A binder to this site on a CopZ zinc binding domain-containing protein from Pseudomonadota faces a mixed chemical problem: the surface combines hydrophobic side chains, which favor burial, with basic ones, which are costly to strip of water. The effects reported here came from structures and outcomes computed by a prediction model, and real binding may differ.

The target sequence was: MNDCCKKKDDAENGNTEGEFSKKASTSHCCPSNGKPYKSVKRKTLLHHILKPWSHRISIQDYFFCTDPKCDVVYFGEDDSVVHTDELRTTVWQKSSDKNAAICYCFGISKALAQLDKNIKNFVKEQTKQSNCSCETSNPSGRCCLKDFPK

The starting design, a helical minibinder of 72 residues, was: QDEWEKIYEEILRKYLGSPEFLSSLKEMTEEEFMEDIKEYVKDLPKEEAEEFLNWAKNVFKILKADAEEENQ

In silico complex, binder last:
């Protein structure tokens, strides 16, 4: 199943209360900056690490650091880290390049999205048709639509 | 290892970059996956191919665990 941005808009149903039957979405503090960040699936980081055999990727939760001043991109519960220079992908949160992609499925940069206001609607339509795989293509593993300029 | 990078990029595109593969992961056995991967490493020296295969086996276990957790 292609889960980029879900086919239907799951209307924000308020807050997420405890769901004991599924792995809770947790946060963990970045070893470098001490701030908490959201989890990311292991398939996501495996997609972006240049040489994943050089890291001890294990069955644990991993997290995605969004701090533009921090070189850590991924870190695990054991405080292992993967830095920006260890990825095959330019993570736009870590880059000053306005031409870095914000939508990785279609290679759409922030600069392009600012110039062409219709391009967000194009991406929306593509995700409704399951033509996007944000869960692996986006280093954050999350839907890119919220990263488009308003 | 430069050869490993090339092989992994091909595997990434065929497997991790494929929504069809990701959705079928729960039904796929380790044996089926490893049989496919053997084709990618058949031109590597024997010891190196075995090392890559052992690493790939661990990755499959990780991915399989993720897929099974999502549907429980």

Binder helices 1 and 4 faced the target's L46, H47, P52 and W53, with helix 4 extending to its basic K41, R42 and K43. Each round changed the template, the best design so far, and was compared with it.

Round 1 combined I62D and Q72T. In helix 4, I62 had packed against target R42, I57 and S58, while the terminal Q72 only grazed target S21. The pair was predicted to be strongly deleterious, and no reliable pose emerged. Placing a carboxylate in a packed position was the likelier cause, although neither change was tested alone.

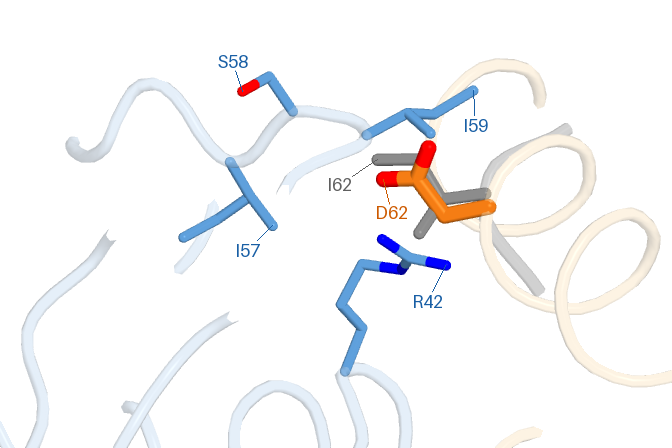
I62D overlaid on the template's pose near target R42, I57, S58 and I59, with the old side chain gray, the new one orange and target residues blue. In every panel, a dashed line is a polar contact in that particular model; the text counts only contacts that most of the models share.

Y8L and A65M came next. Y8, in helix 1, had hydrogen-bonded to the backbone of target L46 and rested on P52 and W53; A65, in helix 4, brushed target I59. The calculation strongly disfavored the variant and could not place it confidently. Leucine lacks both the hydroxyl and the ring of tyrosine, which may account for the loss.

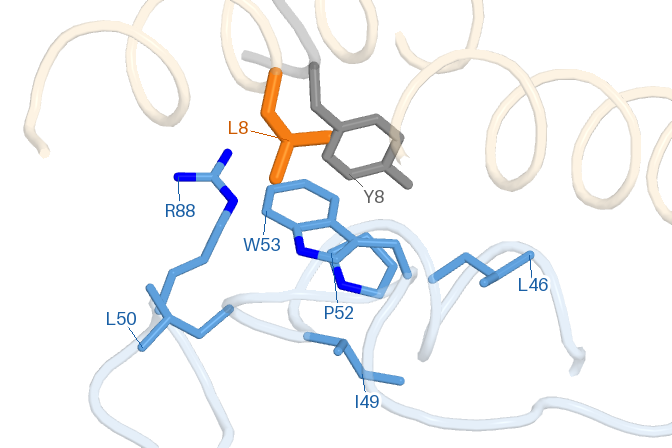
Y8L beside target L46, P52 and W53.

In round 3, N58W replaced a helix 4 residue that lay lightly against target I57. This was predicted to weaken binding, and the pose became uncertain. The indole may have been too bulky, but so faint an original contact explained little.

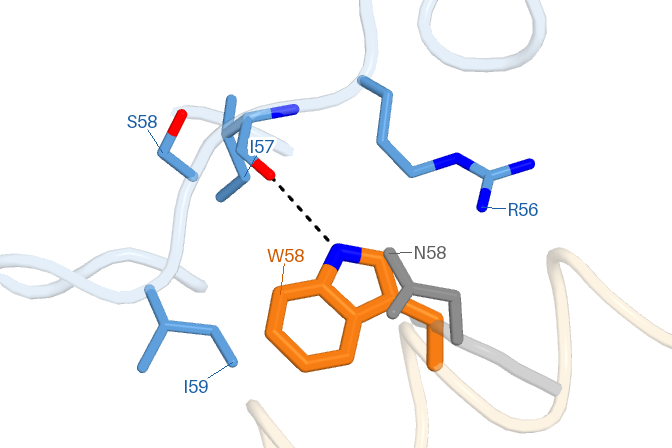
N58W near target R56, I57, S58 and I59.

Round 4 paired L12Q, at a helix 1 residue packed on target H47 and R88, with W55E, at a helix 4 residue covering target P52 and W53. Predicted binding weakened sharply, leaving no dependable pose. Both changes put polar groups into hydrophobic contacts, so either could have been responsible.

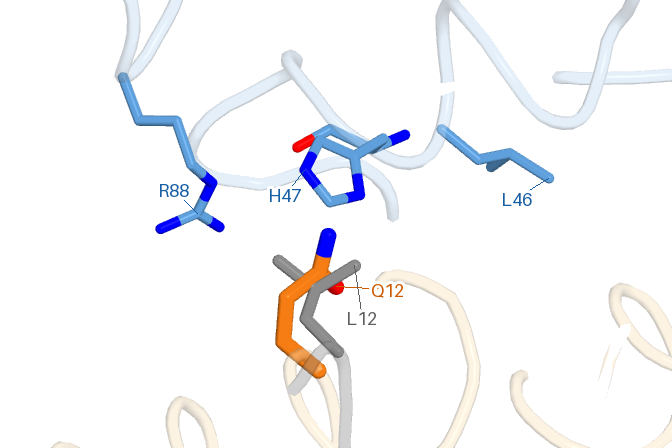
L12Q overlaid on the template's pose near target L46, H47 and R88.

L63F was then tried alone, at a helix 4 position resting on target K43 and L46. It was strongly disfavored by the calculation, which found no convincing pose. The rigid ring perhaps fitted poorly in this particular template.

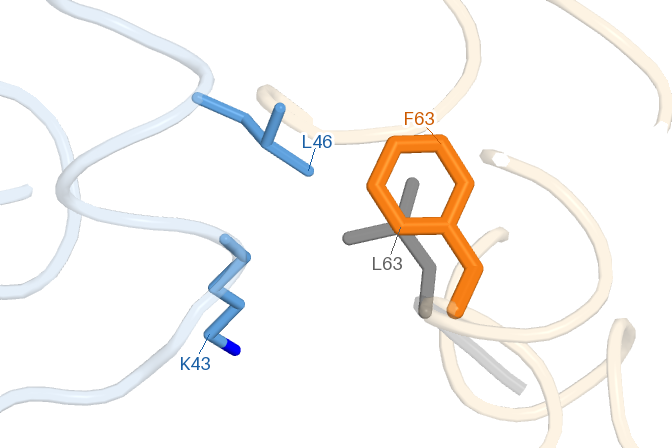
L63F beside target K43 and L46.

Round 6 introduced E5Q and E69L. E5, in helix 1, had packed on target K51 and W53 and formed a salt bridge with K51; E69, in helix 4, had paired with target R42. The prediction was strongly deleterious, with no trustworthy pose. Removing acidic partners from both ends of a basic site plausibly cost electrostatic attraction.

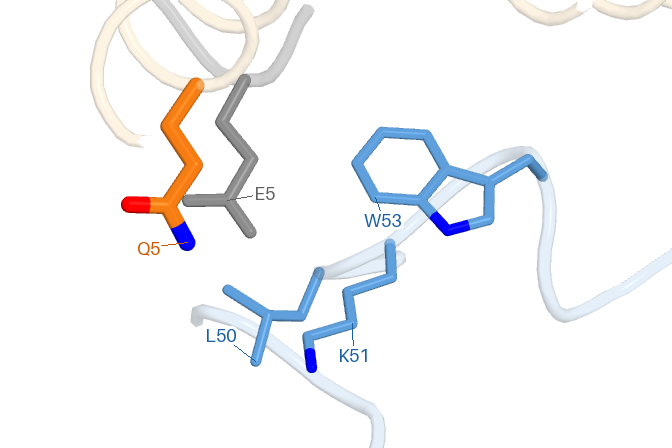
E5Q near target L50, K51 and W53.

In round 7, P19S changed a helix 2 residue with no persistent target contact, and W55R replaced the indole lying on target P52 and W53. Binding was predicted to weaken greatly, and the pose was unresolved. Suspicion fell on the arginine, which would bring charge to a hydrophobic patch.

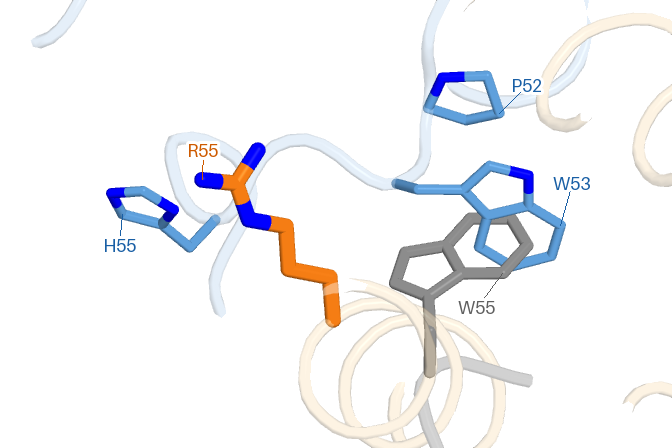
W55R near target P52, W53 and H55.

Round 8 changed the same tryptophan through W55F, together with A65L at the edge of target I59. The calculation favored this pair, which became the template. F55 kept the packing on P52 and W53, L65 settled against I59, and binder V59 gained target L46, although binder I62 left target S58. A smaller aromatic ring may have let helix 4 seat better, but the credit could not be divided.

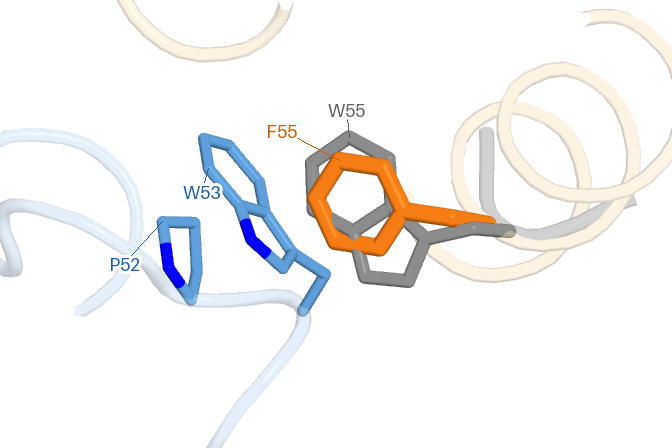
W55F against target P52 and W53.

V59T and E70F followed, both in helix 4. V59 had packed on target L46, while E70 formed salt bridges with target K41 and K43 and lay near the like charge of E135. The combination was predicted to be deleterious. T59 still touched L46, and F70 packed on K41 without any charge pairing. Either a hydroxyl against leucine or an aromatic ring among lysines could have been at fault.

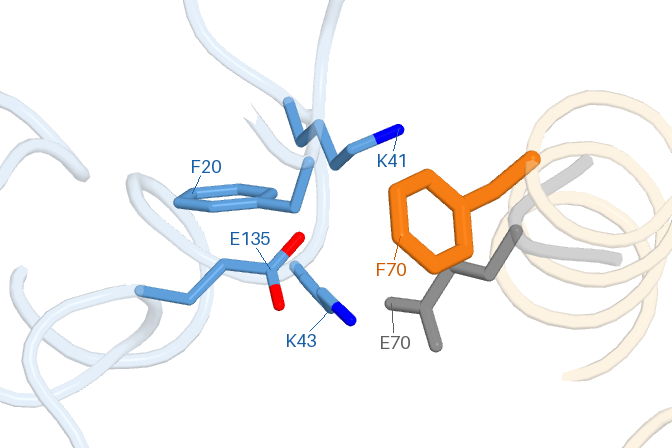
E70F near target K41, K43 and E135.

Round 10 made the single change D66E in helix 4. The aspartate had formed a salt bridge with target R42, packed on K43 and hydrogen-bonded to the K43 backbone. The change was predicted to strengthen binding greatly and was carried forward. E66 packed on target K41 and R42 and hydrogen-bonded to the backbone of both R42 and K43, while binder I62 regained target S58. The extra methylene probably let the carboxylate reach the backbone amides better, outweighing the lost salt bridge.

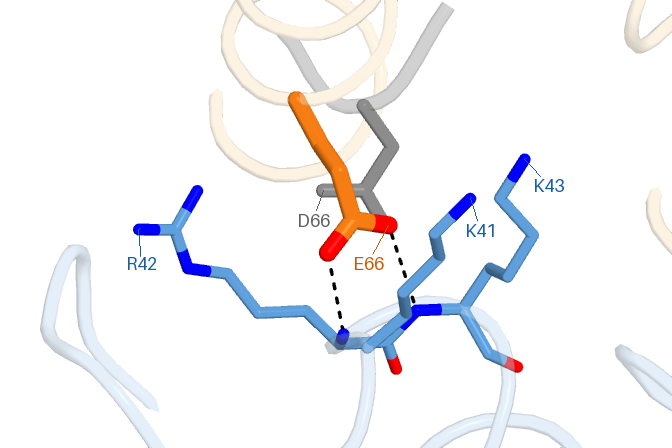
D66E beside target K41, R42 and K43.

In round 11, L16V shortened a helix 1 side chain packed on target L46, and N71S altered a helix 4 residue with no lasting contact. The predicted effect was neutral, so the template stayed. V16 touched target L46 and H47, suggesting that a smaller aliphatic group sufficed, and S71 remained unengaged.

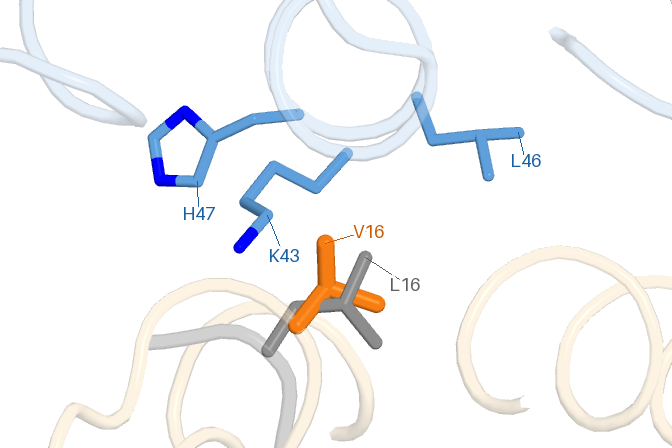
L16V near target K43, L46 and H47.

Round 12 combined L12F, at the contact with target H47 and R88, and E66R, at the contact with target K41 to K43. The calculation strongly disfavored them and gave no credible pose. Arginine cannot accept hydrogen bonds from backbone amides and would face positive neighbors, though crowding by F12 may also have contributed.

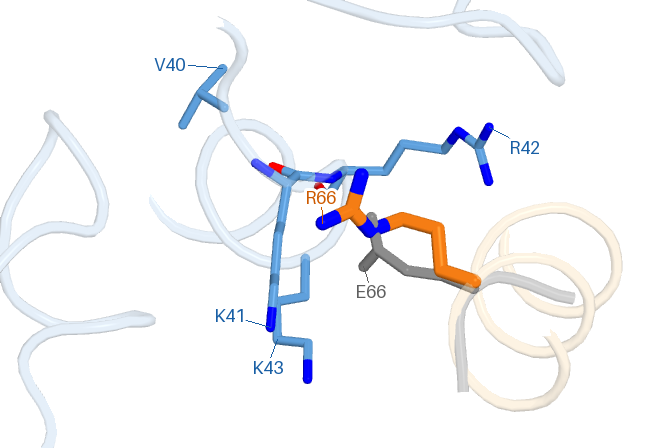
E66R overlaid on the template's pose near target K41, R42 and K43.

E5W and E66Q next replaced the glutamates that met target K51 and W53 and target K41 to K43, respectively. A large weakening of binding was predicted. W5 packed on target L50, W53 and R88 without the K51 salt bridge, and binder L12, L16 and I62 lost packing. Q66 retained the glutamate's contacts, so the cost may have come from lost negative charge at either position, or from the bulky indole shifting helix 1.

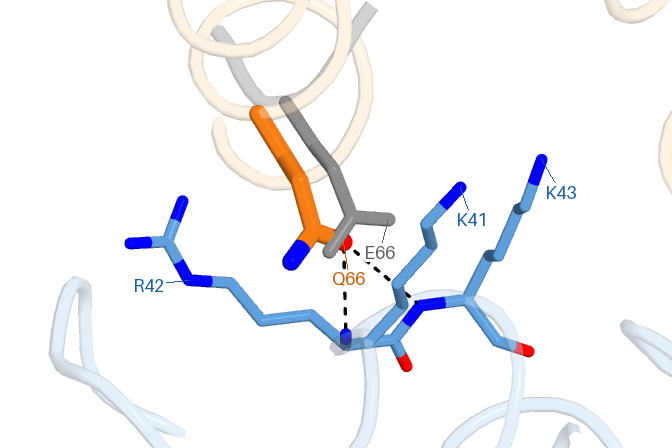
E66Q beside target K41, R42 and K43.

Round 14 joined L22W, at a helix 2 residue skimming target T136, with L65A, which reversed the earlier change against target I59. The pair was predicted to be beneficial and became the template. W22 packed on target K43, and A65 still met I59. Binder L16 exchanged its packing on target L46 for a backbone hydrogen bond to H47, while binder E70 moved away from target K43 and E135. An indole lying along the lysine was a plausible source of the gain, and leucine at 65 appeared dispensable.

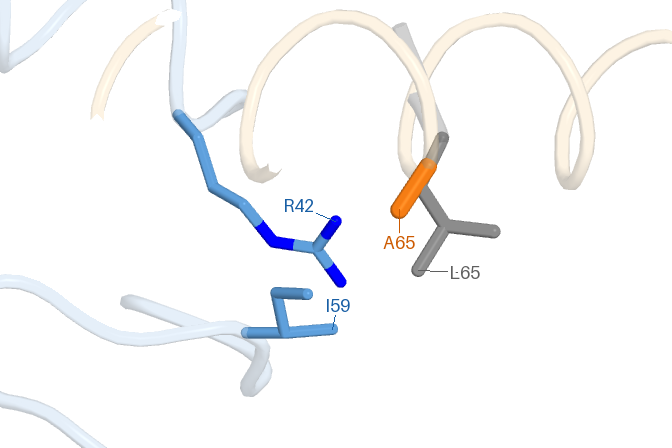
L65A near target R42 and I59.

In round 15, E70M replaced a glutamate that packed on target K41 and formed a salt bridge with it. The calculation was indifferent, and the change was not kept. M70 preserved the packing, and binder F52 gained contact with target W53. The salt bridge apparently added little, as is common near an exposed helix end.

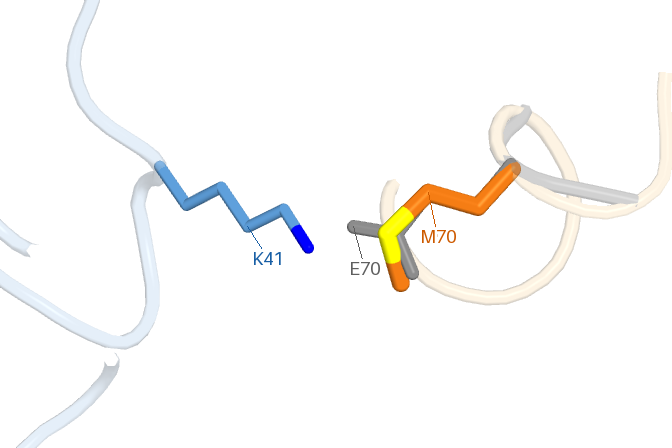
E70M beside target K41.

Round 16 combined K61V, at a helix 4 residue barely reaching target I59, with L63F, at the contact with target K43 and L46. This was predicted to be neutral and was not adopted. V61 stayed peripheral and F63 kept the leucine's partners. Binder W22 gained target H47, but L16 lost it, and binder N58 lost a hydrogen bond to the target I57 backbone. The contrast with round 5 suggested that tolerance of F63 depended on the altered template or on V61.

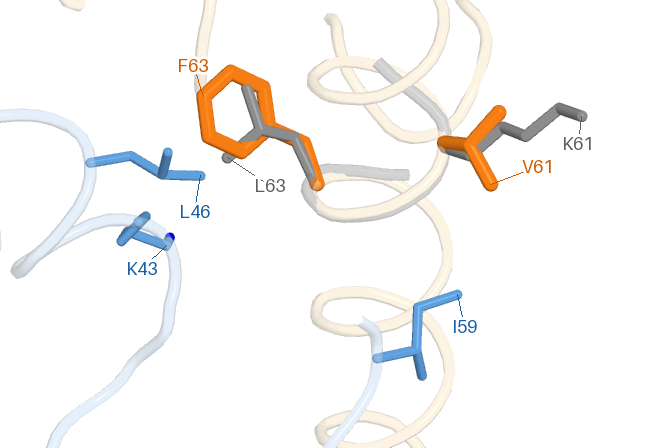
L63F and K61V near target K43, L46 and I59.

E5L and Y8D were then made in helix 1, where E5 had paired with target K51 and Y8 had engaged target L46, P52 and W53. The calculation disfavored the variant. L5 packed on K51 and W53 without a salt bridge; D8 touched W53 and paired with target R88, but lost L46 and P52. Binder L16 and V59 also lost packing. The new ion pair seemingly could not repay these losses.

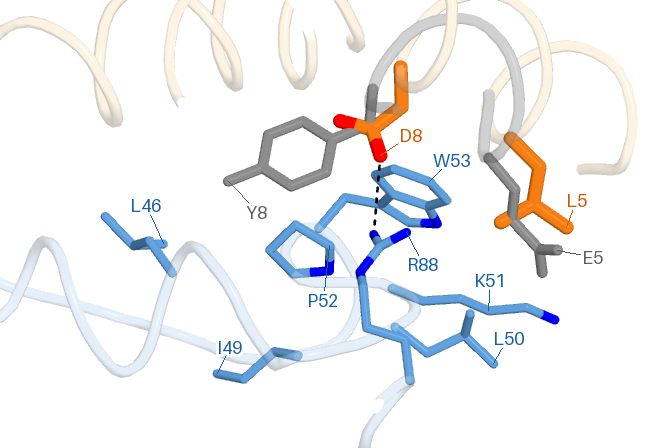
Y8D and E5L near target L46, K51, P52, W53 and R88.

Round 18 revisited the salt bridge to target K41 with E70Q. Predicted binding was essentially unchanged, and the template was retained. Q70 packed on K41 and hydrogen-bonded to it, again suggesting that charge was optional here.

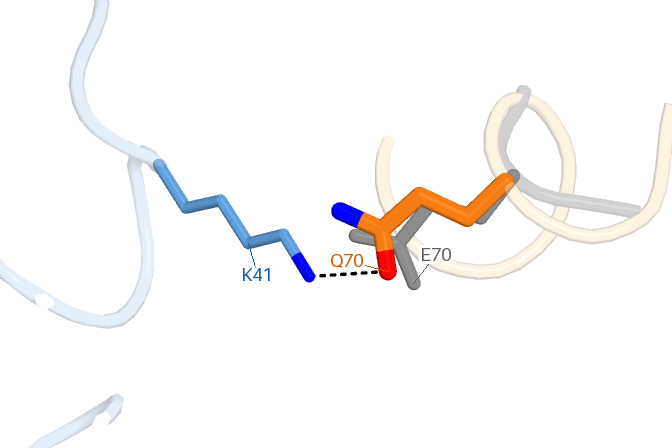
E70Q beside target K41.

In round 19, L12V shortened the side chain packed on target H47 and R88, and F52L changed a helix 4 residue that grazed target W53. Together they were predicted to be strongly deleterious. V12 scarcely reached H47, L52 made no stable contact, and binder L16 lost its backbone hydrogen bond to H47, while binder E70 approached the like charge of target E135. Valine was probably too short, although F52L may have disturbed the binder's own packing.

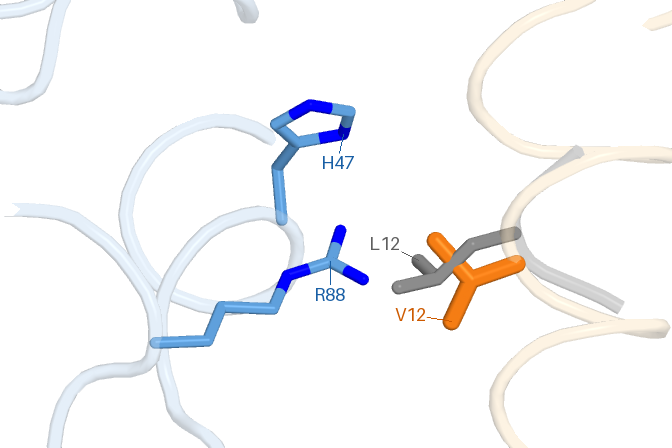
L12V near target H47 and R88, with the old binder overlaid on the new pose.

The best design overall was that of round 14, which carried L22W, W55F and D66E. It had a confidently modelled interface and was strongly favored over the start by the calculation.

Its sequence was: QDEWEKIYEEILRKYLGSPEFWSSLKEMTEEEFMEDIKEYVKDLPKEEAEEFLNFAKNVFKILKAEAEEENQ

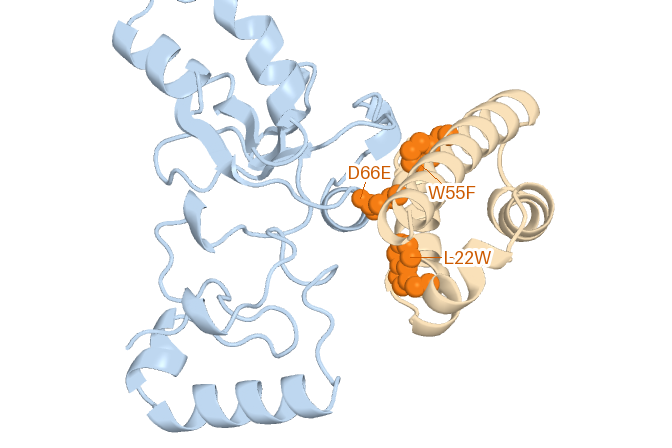
The whole final complex, with the target pale blue, the binder pale orange and side chains that differ from the start as orange spheres.

The predictions favored a hydrophobic center flanked by acidic residues. The clearest preference was for glutamate at binder position 66, long enough to engage the backbone of target R42 and K43. Other preferences rested largely on paired changes and were less certain: tyrosine at 8 to reach the target L46 backbone, aromatic rings at 8 and 55 against target P52 and W53, leucine at 12 against target H47 and R88, and tryptophan at 22 on target K43. Aliphatic residues at 59, 62 and 63 covered target L46, I57 and the neighboring basic side chains, and glutamates at 5 and 69 paired with target K51 and R42. Positions 16, 65 and 70 allowed some latitude.

The calculations argued against polar or charged groups at 12, 55 and 62, either a smaller or a larger residue at 12, loss of the tyrosine at 8, and loss of the acids at 5 or 66. Tryptophan at 58 was also disfavored, and phenylalanine at 63 was tolerated only alongside other changes.